The target is a DprA winged helix domain-containing protein from Luteitalea sp.

Target sequence: MPLHPKLQTEEGRDTMKLSGKPMRARTVGAMRPEEDLIVRMKNEFLEMPGLKLTCRQAQRLFGLDSETCTRLLGRLVELRFLLKRPDGTYLLAQ

Starting minibinder sequence: QSLLKYFSKKFMARVLSKLKILKKMGKEGVDKALENYEIAKKYTESGGKTSISKEVAREAMQKAVNFVLDNPEELEKLKKLNQ

The predicted pose of the binder on its target:
Amino acid sequence: MPLHPKLQTEEGRDTMKLSGKPMRARTVGAMRPEEDLIVRMKNEFLEMPGLKLTCRQAQRLFGLDSETCTRLLGRLVELRFLLKRPDGTYLLAQ
Amino acid sequence: QSLLKYFSKKFMARVLSKLKILKKMGKEGVDKALENYEIAKKYTESGGKTSISKEVAREAMQKAVNFVLDNPEELEKLKKLNQ
């Protein structure tokens, strides 16, 4: 008998209720993990002034896929926390 | 006293922890990475009062970090779990 992923996670909470109810419980729970990642990424650069990372290195450091990592690094550049160099490395804007 | 810290003690400890794991795994190149780590550590512990320049220490720490990030144990473990 194959084990369902639900036994290892709580992905199925409220799913049965959603068959007849609004989907309020599904609002952007994933945003919390991304905000936590942003904080962790900021702290990493703050603890290592002058640290240079490529997107690939950041993916490996934080266990992220390319799309998520590119988006989060882009957010940090938009906030003027990081600079993106022409060679594709990121470092503190200061 | 000069507190010329390039890297926090917390981050340096994490890098060293990863290097030790890679050394136990027999990863090629780890001894050179540890050598670079030690250069940065000497600079940090002395508060910059060594013959090691700030730029040499920064470059050495970046090389150690690059080695760790080029050989992530978590990625290797994840690959095995996805079989």
């Amino acid at each position: 008998m194959p084990l369902h992923p639900k036994l290892q996670t709580e992905e199925g909470r409220d799913t049965m209720k959603l068959s007849g109810k609004p989907m309020r419980a599904r609002t952007v729970g994933a945003m919390r993990p991304e905000e936590d990642l942003i904080v962790r990424m900021k702290n990493e650069f703050l603890e290592m002034p002058g640290l240079k990372l490529t997107c690939r290195q950041a993916q490996r450091l934080f266990g992220l896929d390319s799309e998520t990592c590119t988006r989060l690094l882009g957010r940090l550049v938009e906030l003027r926390f990081l600079l993106k160099r022409p060679d594709g490395t990121y470092l503190l804007a200061q | 006293q000069s507190l010329l810290k390039y890297f926090s003690k917390k981050f340096m400890a994490r890098v060293l922890s990863k290097l030790k794991i890679l050394k136990k795994m027999g990863k090629e190149g780890v001894d050179k990475a540890l050598e670079n780590y030690e250069i940065a550590k000497k600079y940090t512990e002395s508060g910059g009062k060594t013959s090691i320049s700030k730029e040499v220490a920064r470059e050495a720490m970046q090389k150690a970090v690059n080695f760790v990030l080029d050989n992530p144990e978590e990625l290797e473990k994840l690959k095995k779990l996805n079989q």

All structures and outcomes described here are computational predictions, and none has been tested by experiment.

The first design swaps the binder's Phe7 to Ile, Arg58 to Gln and Glu73 to Asp, and is predicted to improve binding. In helix 3, Arg58 hydrogen bonds to the backbone of target Gly50 but lies near the positive charge of target Lys52. Neutral Gln58 only grazes target Met48 and Pro49, so relief of repulsion may outweigh the lost bond, although no swap can be credited alone. Loop residue 7 still rests on target Met48, residue 73 stays clear of the target, and binder Leu4 gains contact with target Glu47. All three swaps are carried forward.

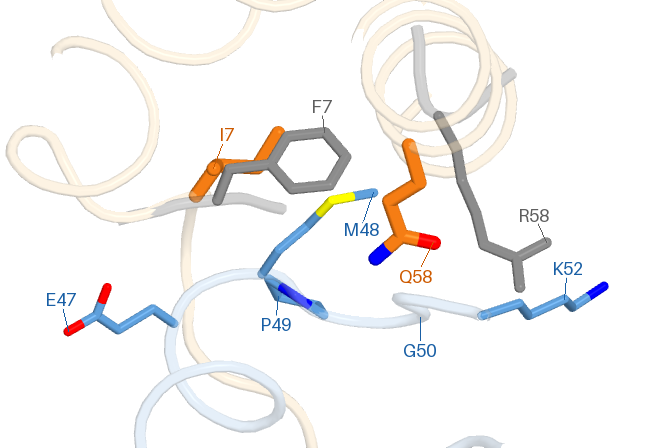
Arg58 to Gln and Phe7 to Ile near target Met48, Gly50 and Lys52, with old side chains in gray, new ones in orange and target residues in blue. Only one of the repeated predictions is pictured each time, with dashes for its possible hydrogen bonds; the description keeps to bonds found in a majority of the models.

Swapping Leu4 to Glu, Gln58 to Val and Met61 to Glu is predicted to destabilize the complex greatly. The binder shifts, residues 4 and 58 leave the target, and Ile7 and Phe11 lose target Met48 and Glu47, respectively. Binder Val65 and Glu61 both lie against target Met48. Charge is a plausible cause, since an acid suits neither the neighborhood of target Glu47 nor a nonpolar methionine surface.

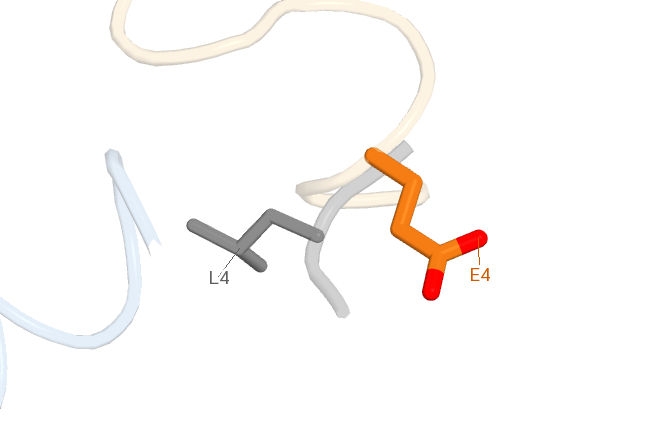
Leu4 to Glu, with the old binder overlaid on the new pose and no target residue near enough to draw.

With Ser8 to Arg, Gln58 to Met and Met61 to Asn, the design is a far poorer predicted binder than the best so far. Loop residue Ser8 forms a main-chain hydrogen bond with the backbone of target Glu47, whereas Arg8 merely leans on target Glu47 and Met48. The binder moves, Met58 has no stable partner, and Phe11 loses target Glu44. New contacts, including a hydrogen bond from binder Asp70 to target Gln57, apparently do not compensate.

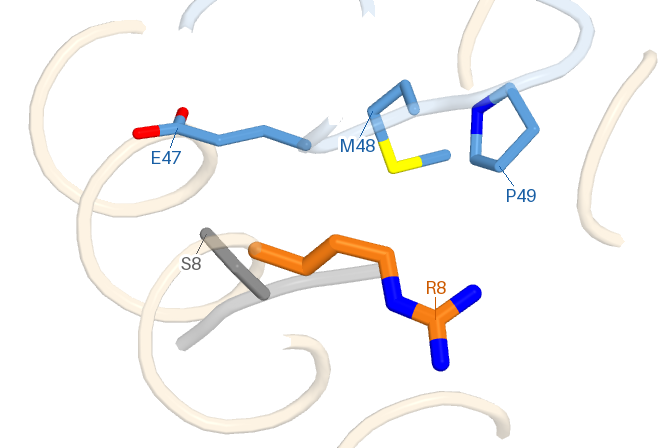
Ser8 to Arg beside target Glu47, Met48 and Pro49.

The single swap of Phe11 to Tyr, in helix 1, is predicted to impair binding. Phenylalanine nestles among target Glu44, Glu47, Met48 and Leu51. Tyrosine adds a hydrogen bond to Glu44 but gives up Leu51, and binder Leu4 parts from target Glu47. Satisfying the hydroxyl may draw the ring away from more valuable nonpolar packing.

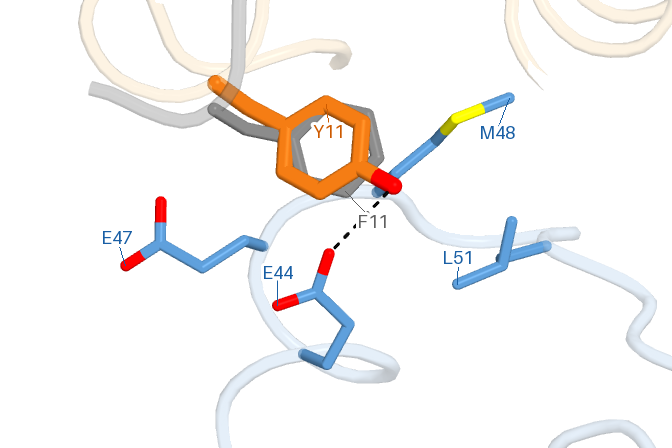
Phe11 to Tyr among target Glu44, Glu47, Met48 and Leu51.

A design combining Leu4 to Asn, Ile7 to Phe and Asn66 to Asp is a poorer predicted binder. Loop residue 4 moves from target Glu47 to Pro49, while Phe7 still covers target Met48 and Asp66 preserves the hydrogen bond from helix 3 to target Gln57. Lost leucine packing or the added charge could be responsible, but the effects cannot be separated.

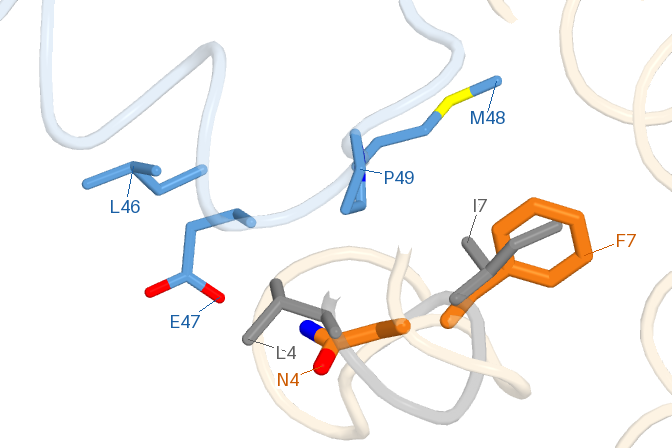
Ile7 to Phe and Leu4 to Asn near target Leu46, Glu47, Met48 and Pro49.

In helix 4, swapping Lys79 to Arg is predicted to be harmless but no help. Both side chains are positive and neither engages the target steadily. The best design so far keeps its lysine.

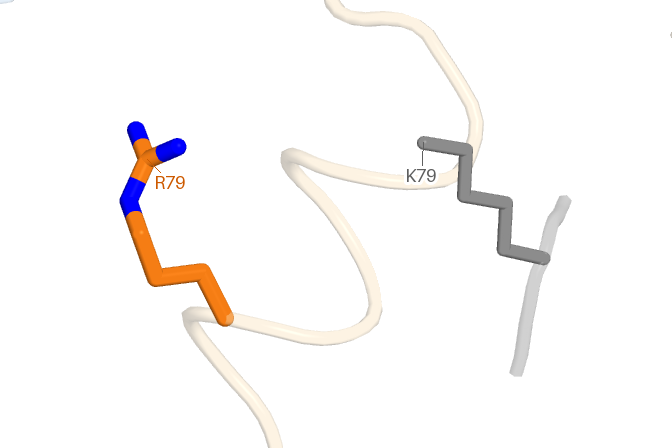
Lys79 to Arg, with the old binder overlaid on the new pose and no target residue in range.

Together, Lys10 to Leu, Gln62 to Asp and Pro72 to Asp are predicted to impair binding severely. Beforehand, Lys10 brushes target Glu47, Gln62 of helix 3 lies against target Lys52 and hydrogen bonds to its backbone, and loop residue Pro72 rests on target Arg60. The new design cannot be placed reliably, so its contacts are unknown. Aspartate may be too short to replace Gln62, and it lacks the amide's hydrogen bond donor.

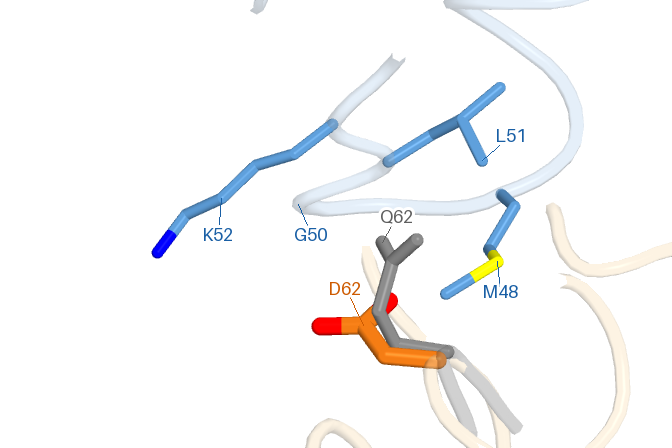
Gln62 to Asp, overlaid on the earlier design's pose, near target Gly50, Leu51 and Lys52.

Swapping Val65 to Ala in helix 3 is predicted to be harmful. Valine lightly touches target Met48, Leu51 and Leu53, whereas alanine makes no lasting contact, and binder Leu4 also loses target Glu47. Even loose coverage of this hydrophobic patch seems to count.

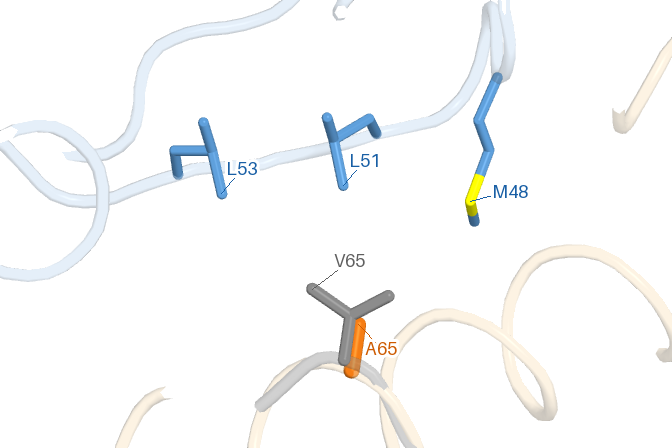
Val65 to Ala opposite target Met48, Leu51 and Leu53.

The design with Leu4 to Arg, Phe11 to Leu and Gln62 to Tyr is a much poorer predicted binder. No dependable bound arrangement emerges. The swaps remove the leucine on target Glu47, the ring on target Met48 and Leu51, and the amide bonded to target Lys52, and any of these losses might matter.

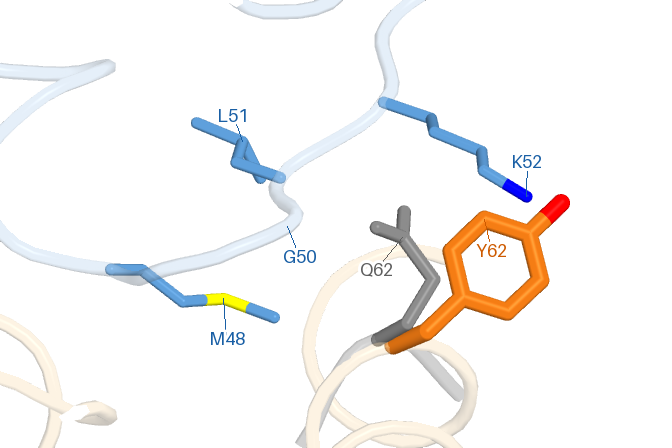
Gln62 to Tyr, overlaid on the earlier design's pose, near target Met48, Leu51 and Lys52.

Swapping Val15 to Asn in helix 1 is predicted to stabilize the complex. Neither the nonpolar valine nor the polar asparagine touches the target consistently, so the contacts do not explain the gain. Asn15 joins Ile7, Gln58 and Asp73 in the best design so far.

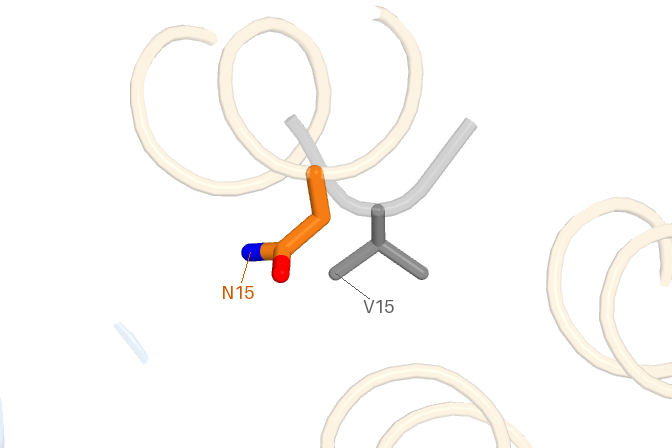
Val15 to Asn, with no target residue close enough to show.

On this background, Leu69 to Gly in helix 3 is predicted to be very harmful. Leucine presses against target Gln57 and Leu61, and its backbone hydrogen bonds to target Arg60. Glycine only skims Gln57 and Arg60, and the binder changes position. Removing the side chain probably costs a hydrophobic anchor, and glycine's flexibility may also loosen the helix.

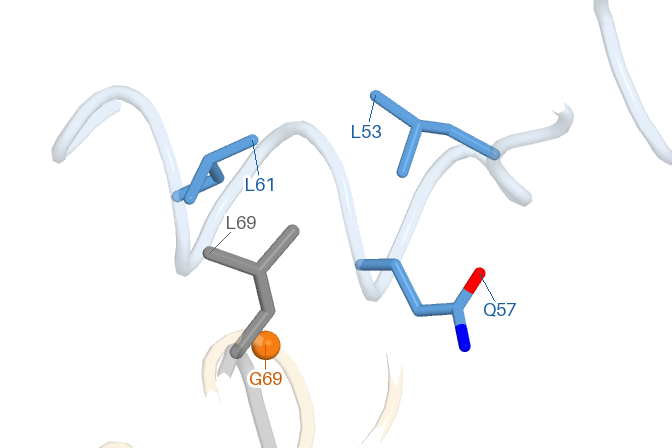
Leu69 to Gly near target Leu53, Gln57 and Leu61.

Phe11 to Tyr, now in the presence of Asn15, is predicted to destabilize the complex. The ring again trades target Leu51 for a hydrogen bond to target Glu44. Target Glu47 gains a hydrogen bond from binder Ser8 but loses its packing with Leu4 and its salt bridge with Arg14. Added hydrogen bonds do not seem to repay what they displace.

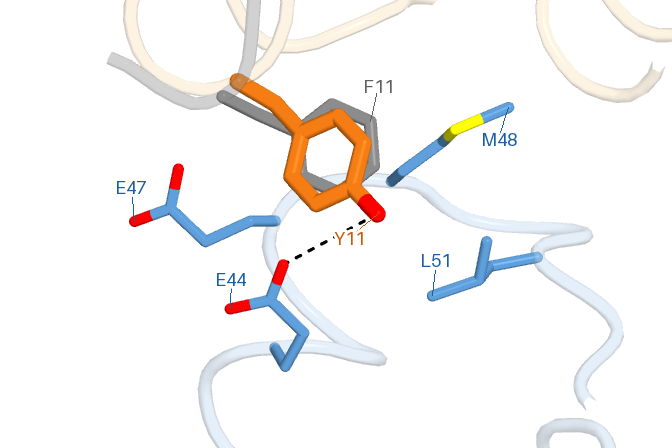
Phe11 to Tyr in the Asn15 design, with target Glu44, Glu47, Met48 and Leu51.

Combining Phe11 to Tyr with Ser17 to Ala and Asp70 to Glu is predicted to impair binding. Residue 17 in helix 1 remains off the interface, and residue 70 in helix 3 stays at the fringe of target Gln57 and Arg60. Tyr11 behaves as before, and binder Leu4 and Arg14 again lose their interactions with target Glu47. The tyrosine is the likely cause, given its effect alone.

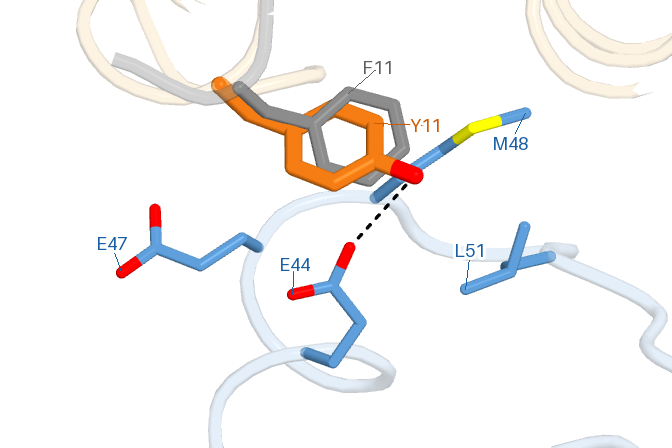
Phe11 to Tyr in the three-swap design, beside target Glu44, Glu47, Met48 and Leu51.

Swapping Tyr6 to Phe, Val65 to Ile and Leu69 to Val yields a poorer predicted binder. Residues 6 and 65 keep their glancing contacts. Val69 still meets target Gln57 and Leu61 but lacks the backbone hydrogen bond to target Arg60, while binder Leu4 and Phe11 lose target Glu47 and Leu51, respectively. The shorter, beta-branched valine may seat helix 3 less well, though it is not tested alone.

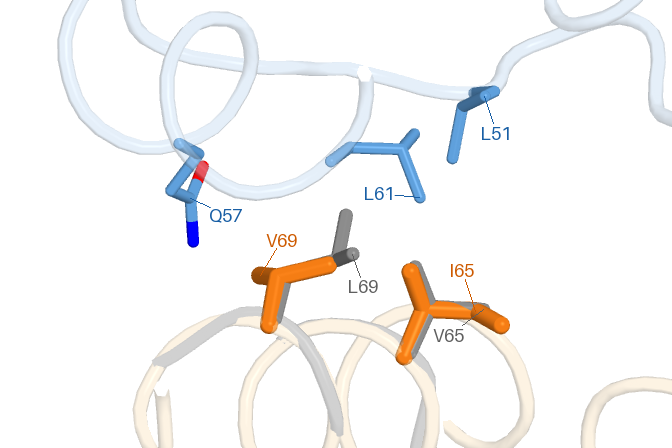
Leu69 to Val and Val65 to Ile near target Leu51, Gln57 and Leu61, with the old binder overlaid on the new pose.

A design carrying Tyr6 to Phe, Arg14 to Lys and Asn66 to Arg is predicted to destabilize the complex markedly. In helix 1, Arg14 forms salt bridges with target Glu44 and Glu47, but lysine retains only Glu44, perhaps because it lacks arginine's broad guanidinium group. Arg66 keeps the hydrogen bond to target Gln57 and adds packing there, residue 6 remains peripheral, and binder Phe11 loses target Leu51. The lost bridge and the bulk at position 66 could both contribute.

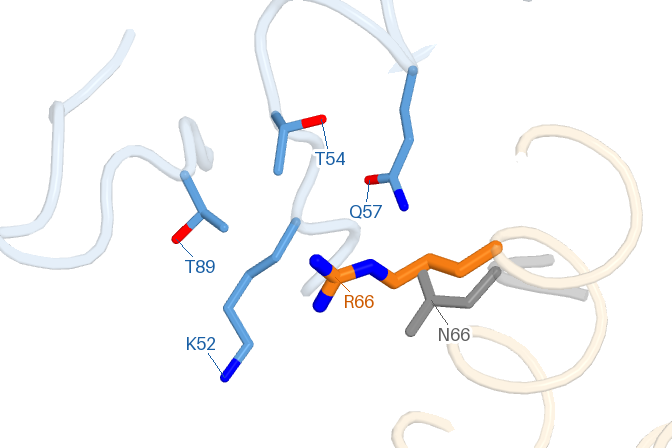
Asn66 to Arg near target Lys52, Thr54, Gln57 and Thr89.

The swaps Leu3 to Pro, Tyr6 to His and Asp70 to Glu leave predicted binding essentially unchanged. Loop residue 3 gives up a faint contact with target Leu46, residue 6 still grazes target Glu47 and Pro49, and residue 70 now brushes only target Arg60. These marginal positions appear tolerant, and the swaps are not kept.

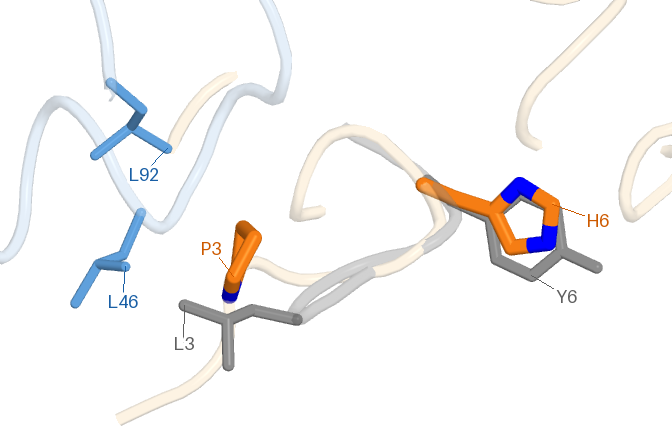
Leu3 to Pro and Tyr6 to His near target Leu46 and Leu92.

The best design overall carries Phe7 to Ile, Val15 to Asn, Arg58 to Gln and Glu73 to Asp, and is a far better predicted binder than the starting design, with a confidently modelled interface.

Final minibinder sequence: QSLLKYISKKFMARNLSKLKILKKMGKEGVDKALENYEIAKKYTESGGKTSISKEVAQEAMQKAVNFVLDNPDELEKLKKLNQ

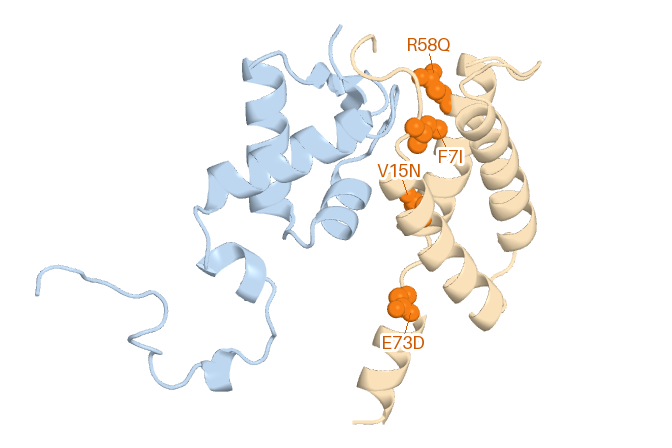
The whole final complex, with the target in pale blue, the binder in pale orange and side chains that differ from the start as orange spheres.

The predictions favor a binder that covers two neighboring regions of this target. Around target Glu44, Glu47, Met48 and Leu51, they favor a phenylalanine ring at binder position 11, an arginine at 14 that reaches both glutamates, and nonpolar side chains at 4, 7, 61 and 65, with the small Ser8 pairing backbone to backbone. From target Lys52 to Leu61, they favor neutral amides at binder positions 62 and 66 for hydrogen bonding, a full leucine at 69, and Pro72 against target Arg60. The preferred design also has an uncharged Gln58, which in the final model hydrogen bonds to the backbone of target Pro49, and Asn15, whose benefit is unexplained.

Single swaps give the clearest guidance on what to avoid: a ring hydroxyl at binder position 11, alanine at 65 and glycine at 69. Combined swaps argue more tentatively against acids at 4 and 61, a positive charge at 58, lysine at 14, and replacing Ser8 or Gln62.